Client: The target is the CdiI immunity protein domain-containing protein from Catenulispora sp.

Target sequence: MNDTLSKFIGLYLRYELADDYIGNDRTAKAFDDANDGALKAGFEHLLATRELTREAYLELTDVEFPTEDALYEYLQAAYSYMYEGSGTWPALPADI

Starting nanobody, numbered sequentially: QVQLVETGGGLVQAGGSLRLSCVASGGTFEIFEAGWFRQAPGKERDFVAGILIIFDYAYYQDSVKGRFTISRDNAKNTVYLQMNSLKPEDTAVYYCKANIVDDSGSSSGGGVWGRGTLVTVSS

Computed backbone of the complex, before any changes:
Amino acid sequence: MNDTLSKFIGLYLRYELADDYIGNDRTAKAFDDANDGALKAGFEHLLATRELTREAYLELTDVEFPTEDALYEYLQAAYSYMYEGSGTWPALPADI
Amino acid sequence: QVQLVETGGGLVQAGGSLRLSCVASGGTFEIFEAGWFRQAPGKERDFVAGILIIFDYAYYQDSVKGRFTISRDNAKNTVYLQMNSLKPEDTAVYYCKANIVDDSGSSSGGGVWGRGTLVTVSS
Repeated sequence: MNDTLSKFIGLYLRYELADDYIGNDRTAKAFDDANDGALKAGFEHLLATRELTREAYLELTDVEFPTEDALYEYLQAAYSYMYEGSGTWPALPADI
Repeated sequence: QVQLVETGGGLVQAGGSLRLSCVASGGTFEIFEAGWFRQAPGKERDFVAGILIIFDYAYYQDSVKGRFTISRDNAKNTVYLQMNSLKPEDTAVYYCKANIVDDSGSSSGGGVWGRGTLVTVSS
């Protein structure tokens, strides 16, 4: 997983900020403009490979998904919102 | 608790300049991104300018590019918005937002908003 994507996940998708992304839709563009498209490319690679486990994601974000499929559905929805102009920003999973 | 306080608003004629300041205080923290938003009467709050502090990278709404400059002073925990060539359309309450991480742990932080400062551009 590239450094730009890792920073984005650890800063913006962590529990305290993930639901606040709505209204901050320029952040992904700014990340890519500052880093030659590395955020978009990192997301595309991650979605294709699923190399980030639920456990590693929890360590970065304090967010626990019930399954690997739930994690990658969340990440796909975030990508679609940011880069495809579609859907709504995904909600964090319900508390356990 | 981290608080943001905006200053520097006021009344100015079209073509004039203002400099807004946003001072963050309250505990131990680092700002990793900050921005300015504005809300005109009867309108939704709208993005103006942002800075990704981790990359020292500024970005702007198209309507203010070339006229407004966002900057920061890390030693003072302060973010600035220099507003030049002001137009009546820039009249709004200007809000500062900061996304922070505190030093107590990686699970801490969040978005913090200031209370706003009024900018009125006449003519």

Consultant: The structures and binding effects here are all computed predictions, and none is a measurement.

Client: Is binding preserved, improved or reduced following glycine 109 to valine?

Consultant: Improved, as predicted. Gly109, in the binder's CDR3, only grazes the target's Glu16. Valine rests against Arg14, Glu16 and Leu17 in a target loop, probably supplying nonpolar surface that glycine lacks. Although the binder's Phe32 loses contact with Leu17, this becomes the working design.

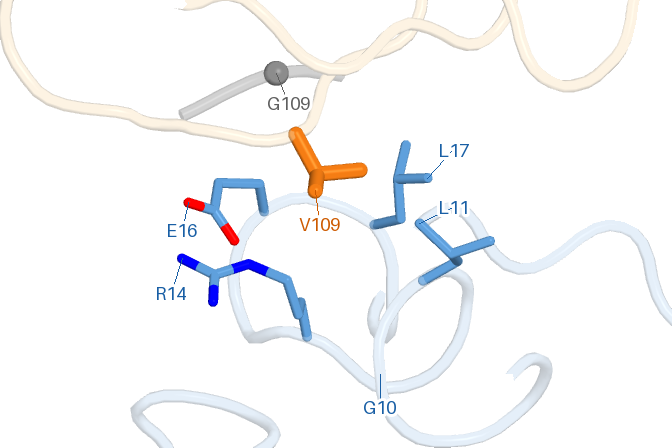
Glycine 109 to valine near Arg14, Glu16 and Leu17, with the old side chain gray, the new one orange and target residues blue. Here and below, any dashes link polar atoms that lie close in one sampled model; the discussion ignores those that don't recur across predictions.

Client: Does isoleucine 54 to leucine, with tyrosine 59 to histidine, impair binding?

Consultant: Yes, predicted binding is severely impaired. In CDR2, Ile54 brushes the target's Lys7, Leu11 and Phe31, while Tyr59 lies against its Ala30. The candidate has no reliable bound structure, so I can't describe new contacts or blame either substitution. Both are dropped.

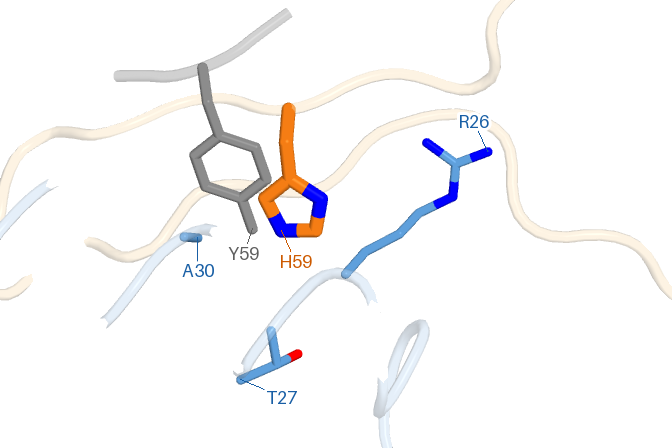
Tyrosine 59 to histidine beside the target's Arg26, Thr27 and Ala30.

Client: How would you characterise the impact of leucine 52 to proline and lysine 97 to arginine on the bound state?

Consultant: The modelled bound state is greatly destabilised, with no dependable placement. Leu52 in CDR2 sits against the target's helical Ala30 and Phe31, whereas Lys97 in CDR3 has no consistent contact. Proline may remove that packing and distort the backbone, but arginine could contribute too. Neither is kept.

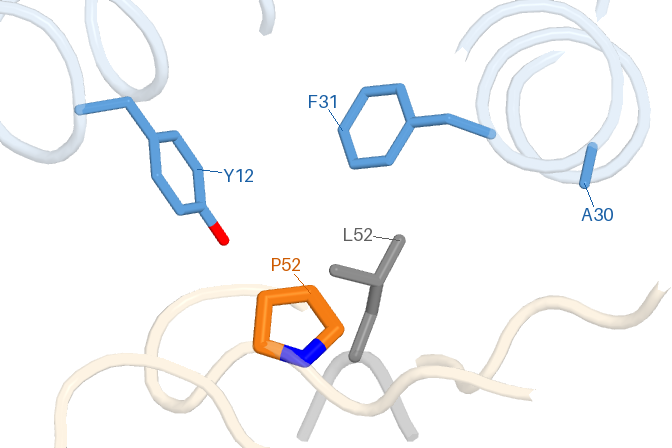
Leucine 52 to proline near the target's Tyr12, Ala30 and Phe31.

Client: Do isoleucine 54 to phenylalanine and valine 109 to proline make a better or worse binder?

Consultant: A much worse one, by prediction, and its position on the target is uncertain. Phenylalanine adds bulk where Ile54 skims the target's Lys7, Leu11 and Phe31. Proline constrains CDR3 where Val109 meets the target's Arg14, Glu16 and Leu17. Either could be responsible, and the working design stands.

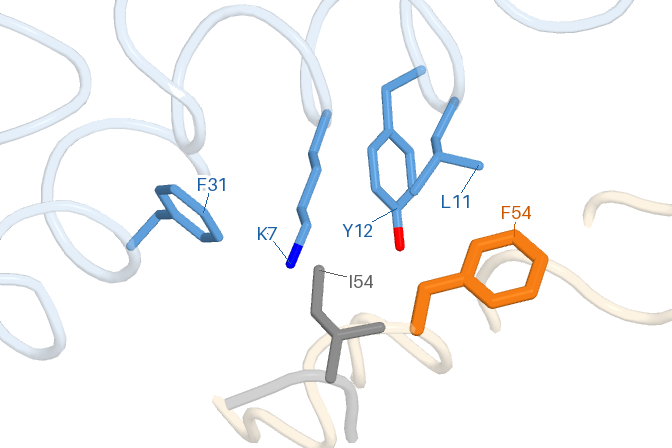
Isoleucine 54 to phenylalanine near the target's Lys7, Leu11 and Phe31.

Client: If we swap phenylalanine 32 to tyrosine, does the binder hold on any differently?

Consultant: Yes, it is expected to hold less well. Phe32 in CDR1 packs against the target's Leu11 and Tyr12. Tyrosine keeps both, reaches Leu17 and hydrogen-bonds to Leu11's backbone. The binder's Ile54 also settles against Lys7 and Leu11, but its Val109 loses Arg14. Perhaps accommodating a hydroxyl in this nonpolar patch costs more than it returns. Phenylalanine stays.

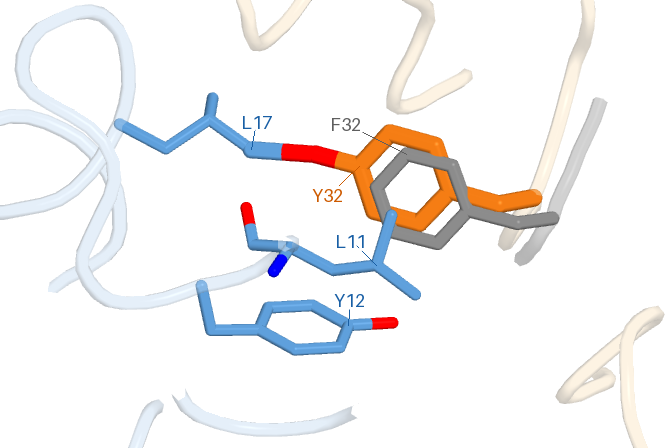
Phenylalanine 32 to tyrosine beside the target's Leu11, Tyr12 and Leu17.

Client: What happens to binding with tyrosine 57 to lysine and valine 109 to alanine?

Consultant: It is sharply reduced in the prediction. Tyr57 in CDR2 covers the target's Ala30, Asp33 and Ala34, and lysine reaches only the latter two. Alanine at 109 loses the target's Arg14 and merely grazes Glu16 and Leu17. Packing thins at both positions, which may share the blame, and the candidate is set aside.

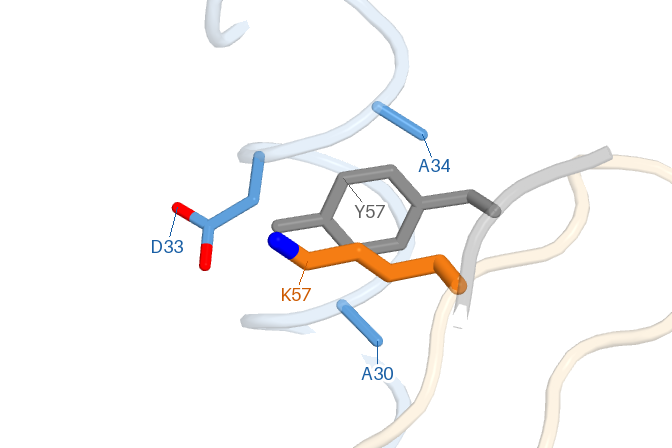
Tyrosine 57 to lysine beside the target's Ala30, Asp33 and Ala34.

Client: Is binding impaired by phenylalanine 32 to tyrosine together with serine 108 to asparagine?

Consultant: Yes, computed binding is weaker. Tyrosine again adds the target's Leu17 to Leu11 and Tyr12, this time without the hydrogen bond. Ser108 in CDR3 brushes the target's Arg14 and Glu16, but asparagine makes no lasting contact. The binder's Ile54 gains Leu11 and its Val109 again loses Arg14. Tyrosine alone also does worse, so asparagine's effect is unclear. Neither carries forward.

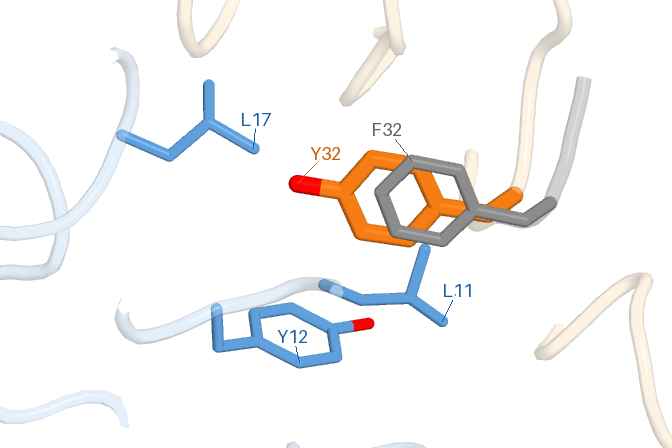
Phenylalanine 32 to tyrosine with the target's Leu11, Tyr12 and Leu17.

Client: How does the bound state respond to leucine 52 to tryptophan and asparagine 99 to tyrosine?

Consultant: It is predicted to be strongly destabilised, leaving no trustworthy arrangement. Leu52 packs against the target's Ala30 and Phe31, and Asn99 in CDR3 lightly touches its Tyr12 and Leu17. Both replacements are much bulkier, so crowding is plausible at either position. The working design is unchanged.

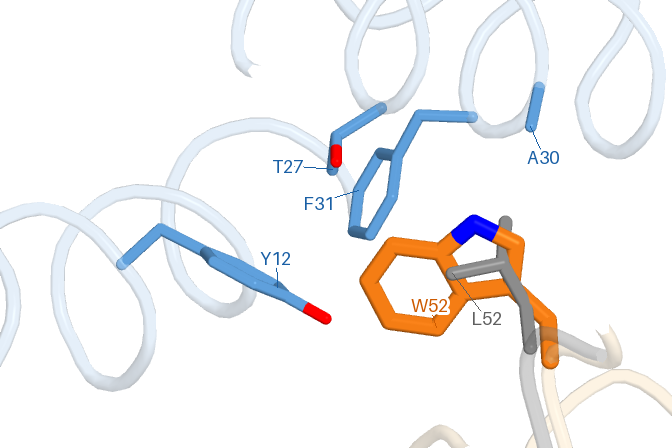
Leucine 52 to tryptophan near the target's Tyr12, Thr27, Ala30 and Phe31.

Client: Would tyrosine 57 to glycine give a better or worse binder?

Consultant: A far worse predicted binder, with no convincing bound structure. Glycine removes the ring lying across the target's Ala30, Asp33 and Ala34, and may loosen CDR2 as well. Alanines leave a helix face open to a broad side chain, which probably explains tyrosine's value. It stays.

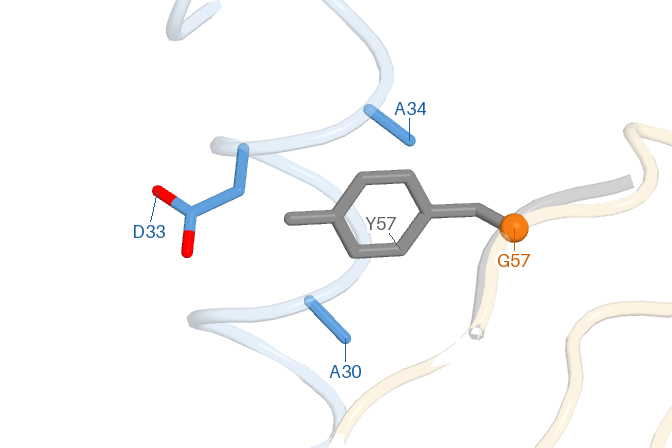
Tyrosine 57 to glycine, overlaid on the earlier design's pose, by the target's Ala30, Asp33 and Ala34.

Client: With phenylalanine 55 to leucine, does the binder's hold change?

Consultant: Yes, it loses much of its modelled hold. Phe55 in CDR2 spans the target's Lys7, Phe31, Ala34 and Asn35, while leucine retains only Phe31. The binder's Phe32 regains Leu17, evidently too little to compensate. Being hydrophobic seems insufficient here without the ring's reach, so Phe55 remains.

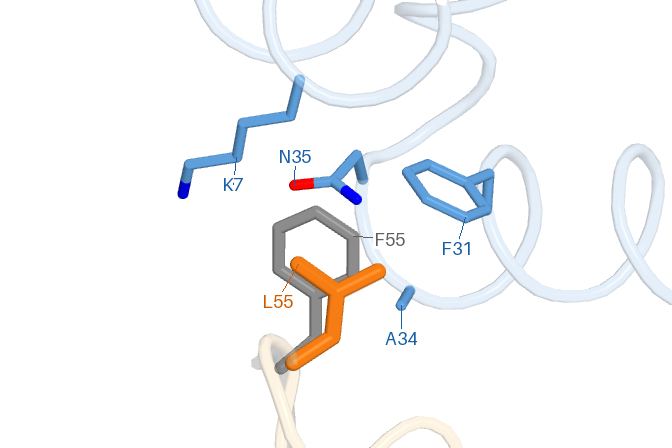
Phenylalanine 55 to leucine among the target's Lys7, Phe31, Ala34 and Asn35.

Client: Is binding preserved, improved or reduced after isoleucine 53 to valine, serine 108 to threonine and glycine 110 to alanine?

Consultant: Predicted binding is improved. Threonine packs against the target's Glu16, which serine only brushes, and the binder's Phe32 recovers Leu17. Position 53 in CDR2 has no steady contact either way, and position 110 in CDR3 still just grazes Leu17. Threonine's extra methyl or a stiffer loop may help, but credit can't be separated. All three enter the working design.

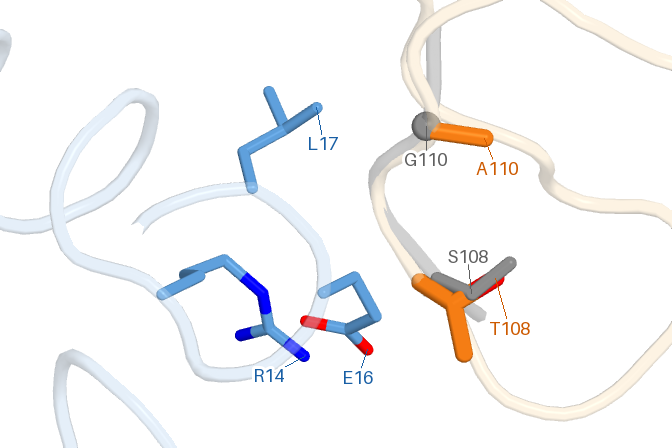
Serine 108 to threonine and glycine 110 to alanine near the target's Arg14, Glu16 and Leu17.

Client: Do tyrosine 57 to lysine, asparagine 99 to methionine and alanine 110 to isoleucine impair binding?

Consultant: Yes, heavily, according to the prediction. Lysine again keeps the target's Asp33 and Ala34 but loses Ala30. Methionine packs against the target's Leu17 as asparagine now does, isoleucine barely reaches it, and the binder's Phe32 loses it. Losing Tyr57 is the likeliest cause, given the glycine result, though it isn't isolated here. None is kept.

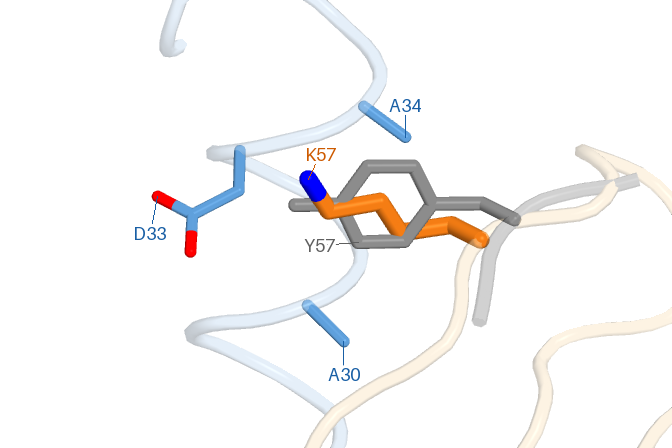
Tyrosine 57 to lysine with the target's Ala30, Asp33 and Ala34.

Client: What is the impact on the bound state of asparagine 99 to leucine and glycine 111 to alanine?

Consultant: The computed bound state is stabilised. Position 99 moves from the target's Leu17 to its Tyr12, whose ring is a reasonable partner for leucine. Ala111 in CDR3 skims Leu17 as glycine does, but may restrain the loop. The binder's Ile54 also gains the target's Lys7. Either substitution could be helping, and both join the working design.

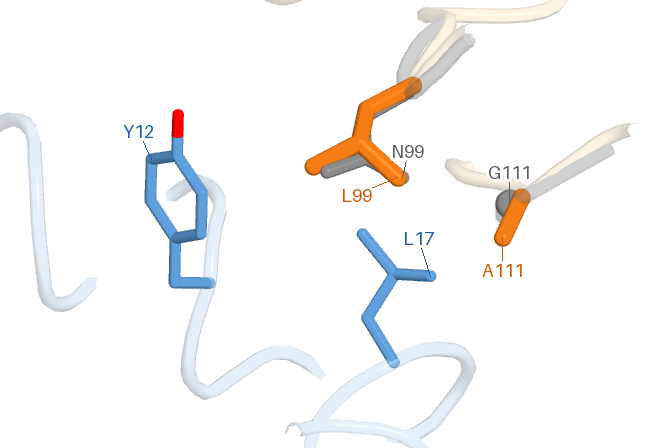
Asparagine 99 to leucine and glycine 111 to alanine near the target's Tyr12 and Leu17.

Client: Is the binder better or worse with glutamate 33 to valine, leucine 52 to valine and alanine 110 to methionine?

Consultant: It is expected to be far worse, and can't be placed reliably. Glu33 in CDR1 packs against and hydrogen-bonds to the target's Tyr12, and valine's side chain can't form that bond. Valine at 52 has less reach toward the target's Ala30 and Phe31, while methionine adds bulk where Ala110 grazes its Leu17. The causes are entangled, and all three are dropped.

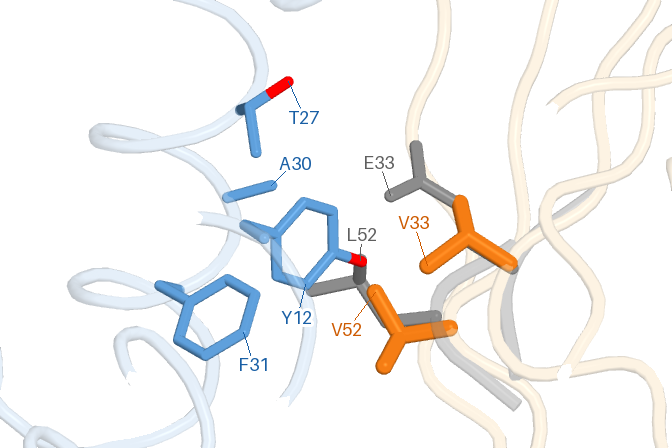
Leucine 52 to valine and glutamate 33 to valine, overlaid on the earlier design's pose, near the target's Tyr12, Ala30 and Phe31.

Client: If we take phenylalanine 32 to isoleucine and alanine 110 to methionine, does it hold on differently?

Consultant: Yes, its predicted hold is much weaker. Phe32 touches the target's Leu11, Tyr12 and Leu17, but isoleucine keeps only Leu11. Methionine loses alanine's faint contact with Leu17. The binder's Ile54 also loses Lys7, and its Val109 loses Glu16. The missing ring probably matters, though methionine may too. The working design stands.

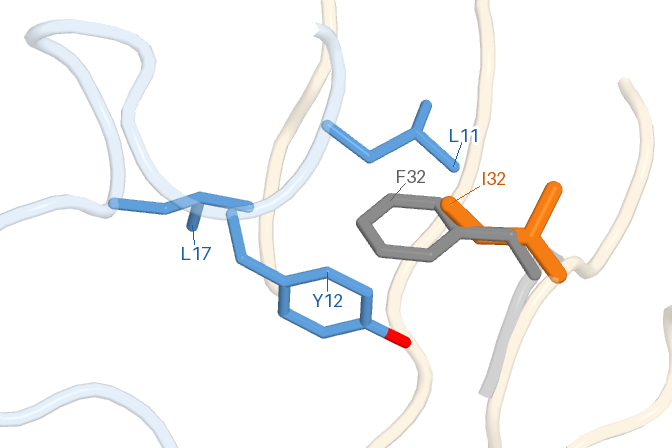
Phenylalanine 32 to isoleucine beside the target's Leu11, Tyr12 and Leu17.

Client: How does binding fare following leucine 99 to glutamate and threonine 108 to leucine?

Consultant: It is improved in the prediction, although these contacts don't explain why. Glu99 gives up packing against the target's Tyr12 and sits near its Asp20, another negative charge. Leu108 only brushes the target's Arg14 and Glu16, where threonine packs against Glu16, and the binder's Ile54 loses Lys7. The pair enters the working design, with neither credited alone.

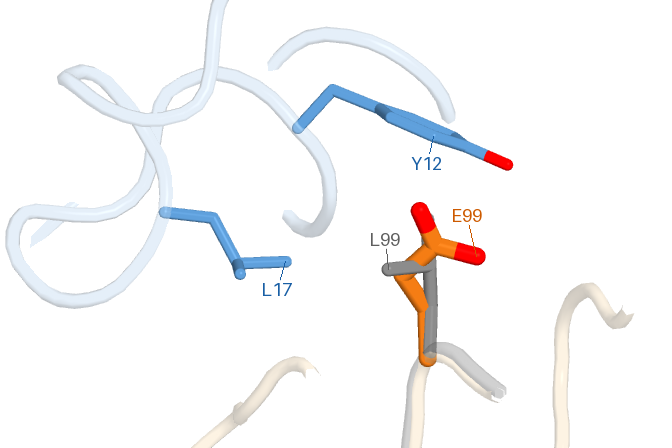
Leucine 99 to glutamate near the target's Tyr12 and Leu17.

Client: Does tyrosine 57 to arginine, with tyrosine 59 to lysine, impair binding?

Consultant: Yes, modelled binding is badly impaired, and no credible complex emerges. Tyr57 covers the target's Ala30, Asp33 and Ala34, and Tyr59 its Arg26 and Ala30. Flexible, charged chains probably replace those flat rings poorly, and lysine might also repel Arg26. Both tyrosines stay.

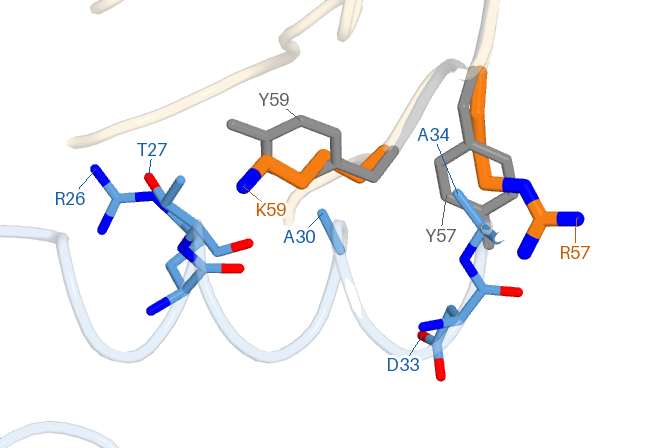
Tyrosine 57 to arginine and tyrosine 59 to lysine, overlaid on the earlier design's pose, near the target's Arg26, Ala30, Asp33 and Ala34.

Client: How would you characterise the bound state after leucine 52 to phenylalanine?

Consultant: Greatly destabilised, by prediction. Phenylalanine keeps leucine's contacts with the target's Ala30 and Phe31 and adds Thr27, so lost contact isn't the explanation. I infer that the space suits leucine's shape, which also fits the poor candidates containing proline, tryptophan or valine here. Leu52 remains.

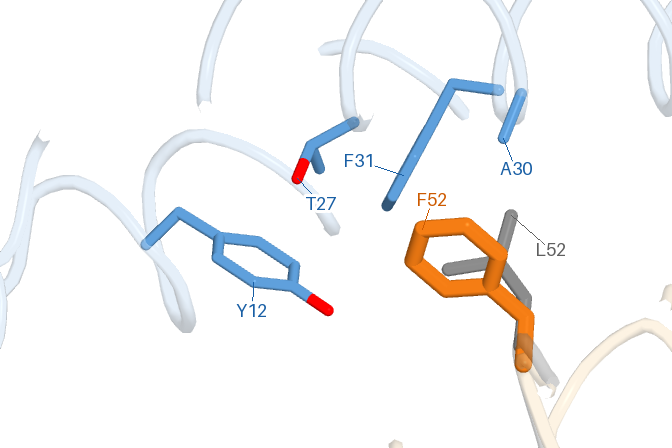
Leucine 52 to phenylalanine among the target's Tyr12, Thr27, Ala30 and Phe31.

Client: Which design is best overall?

Consultant: The working design carrying Val53, Glu99, Leu108, Val109, Ala110 and Ala111. Its predicted binding is far better than the starting nanobody's, and its interface is modelled with confidence.

Final sequence: QVQLVETGGGLVQAGGSLRLSCVASGGTFEIFEAGWFRQAPGKERDFVAGILVIFDYAYYQDSVKGRFTISRDNAKNTVYLQMNSLKPEDTAVYYCKAEIVDDSGSSLVAAVWGRGTLVTVSS

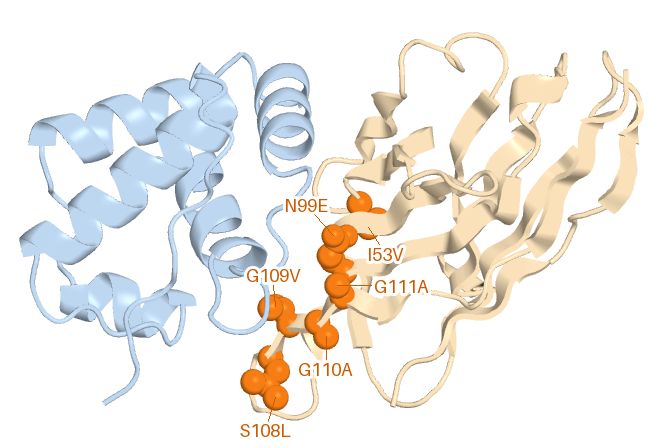
The final complex, with the target pale blue, the binder pale orange and side chains that differ from the start as orange spheres.

Client: What does this target want from a binder?

Consultant: The predictions favor nonpolar and aromatic cover on its helices. That means leucine at binder position 52 against Ala30 and Phe31, phenylalanine at 55 reaching from Lys7 to Asn35, and tyrosine at 57 across Ala30, Asp33 and Ala34. They also favor phenylalanine at 32 against the target's Leu11, Tyr12 and Leu17, and valine at 109 against its loop at Arg14, Glu16 and Leu17.

Other modelled contacts look worth keeping, though none is tested alone. The binder's Glu33 hydrogen-bonds to Tyr12, its Ile54 meets Phe31, its Tyr59 and framework Phe47 lie against Arg26, and its Lys97 forms a salt bridge with Asp20.

The predictions argue against resizing Leu52, replacing the interface rings with smaller or charged side chains, and adding a hydroxyl at 32. CDR3 appears to offer the most room for change, and extra contacts alone don't ensure better predicted binding.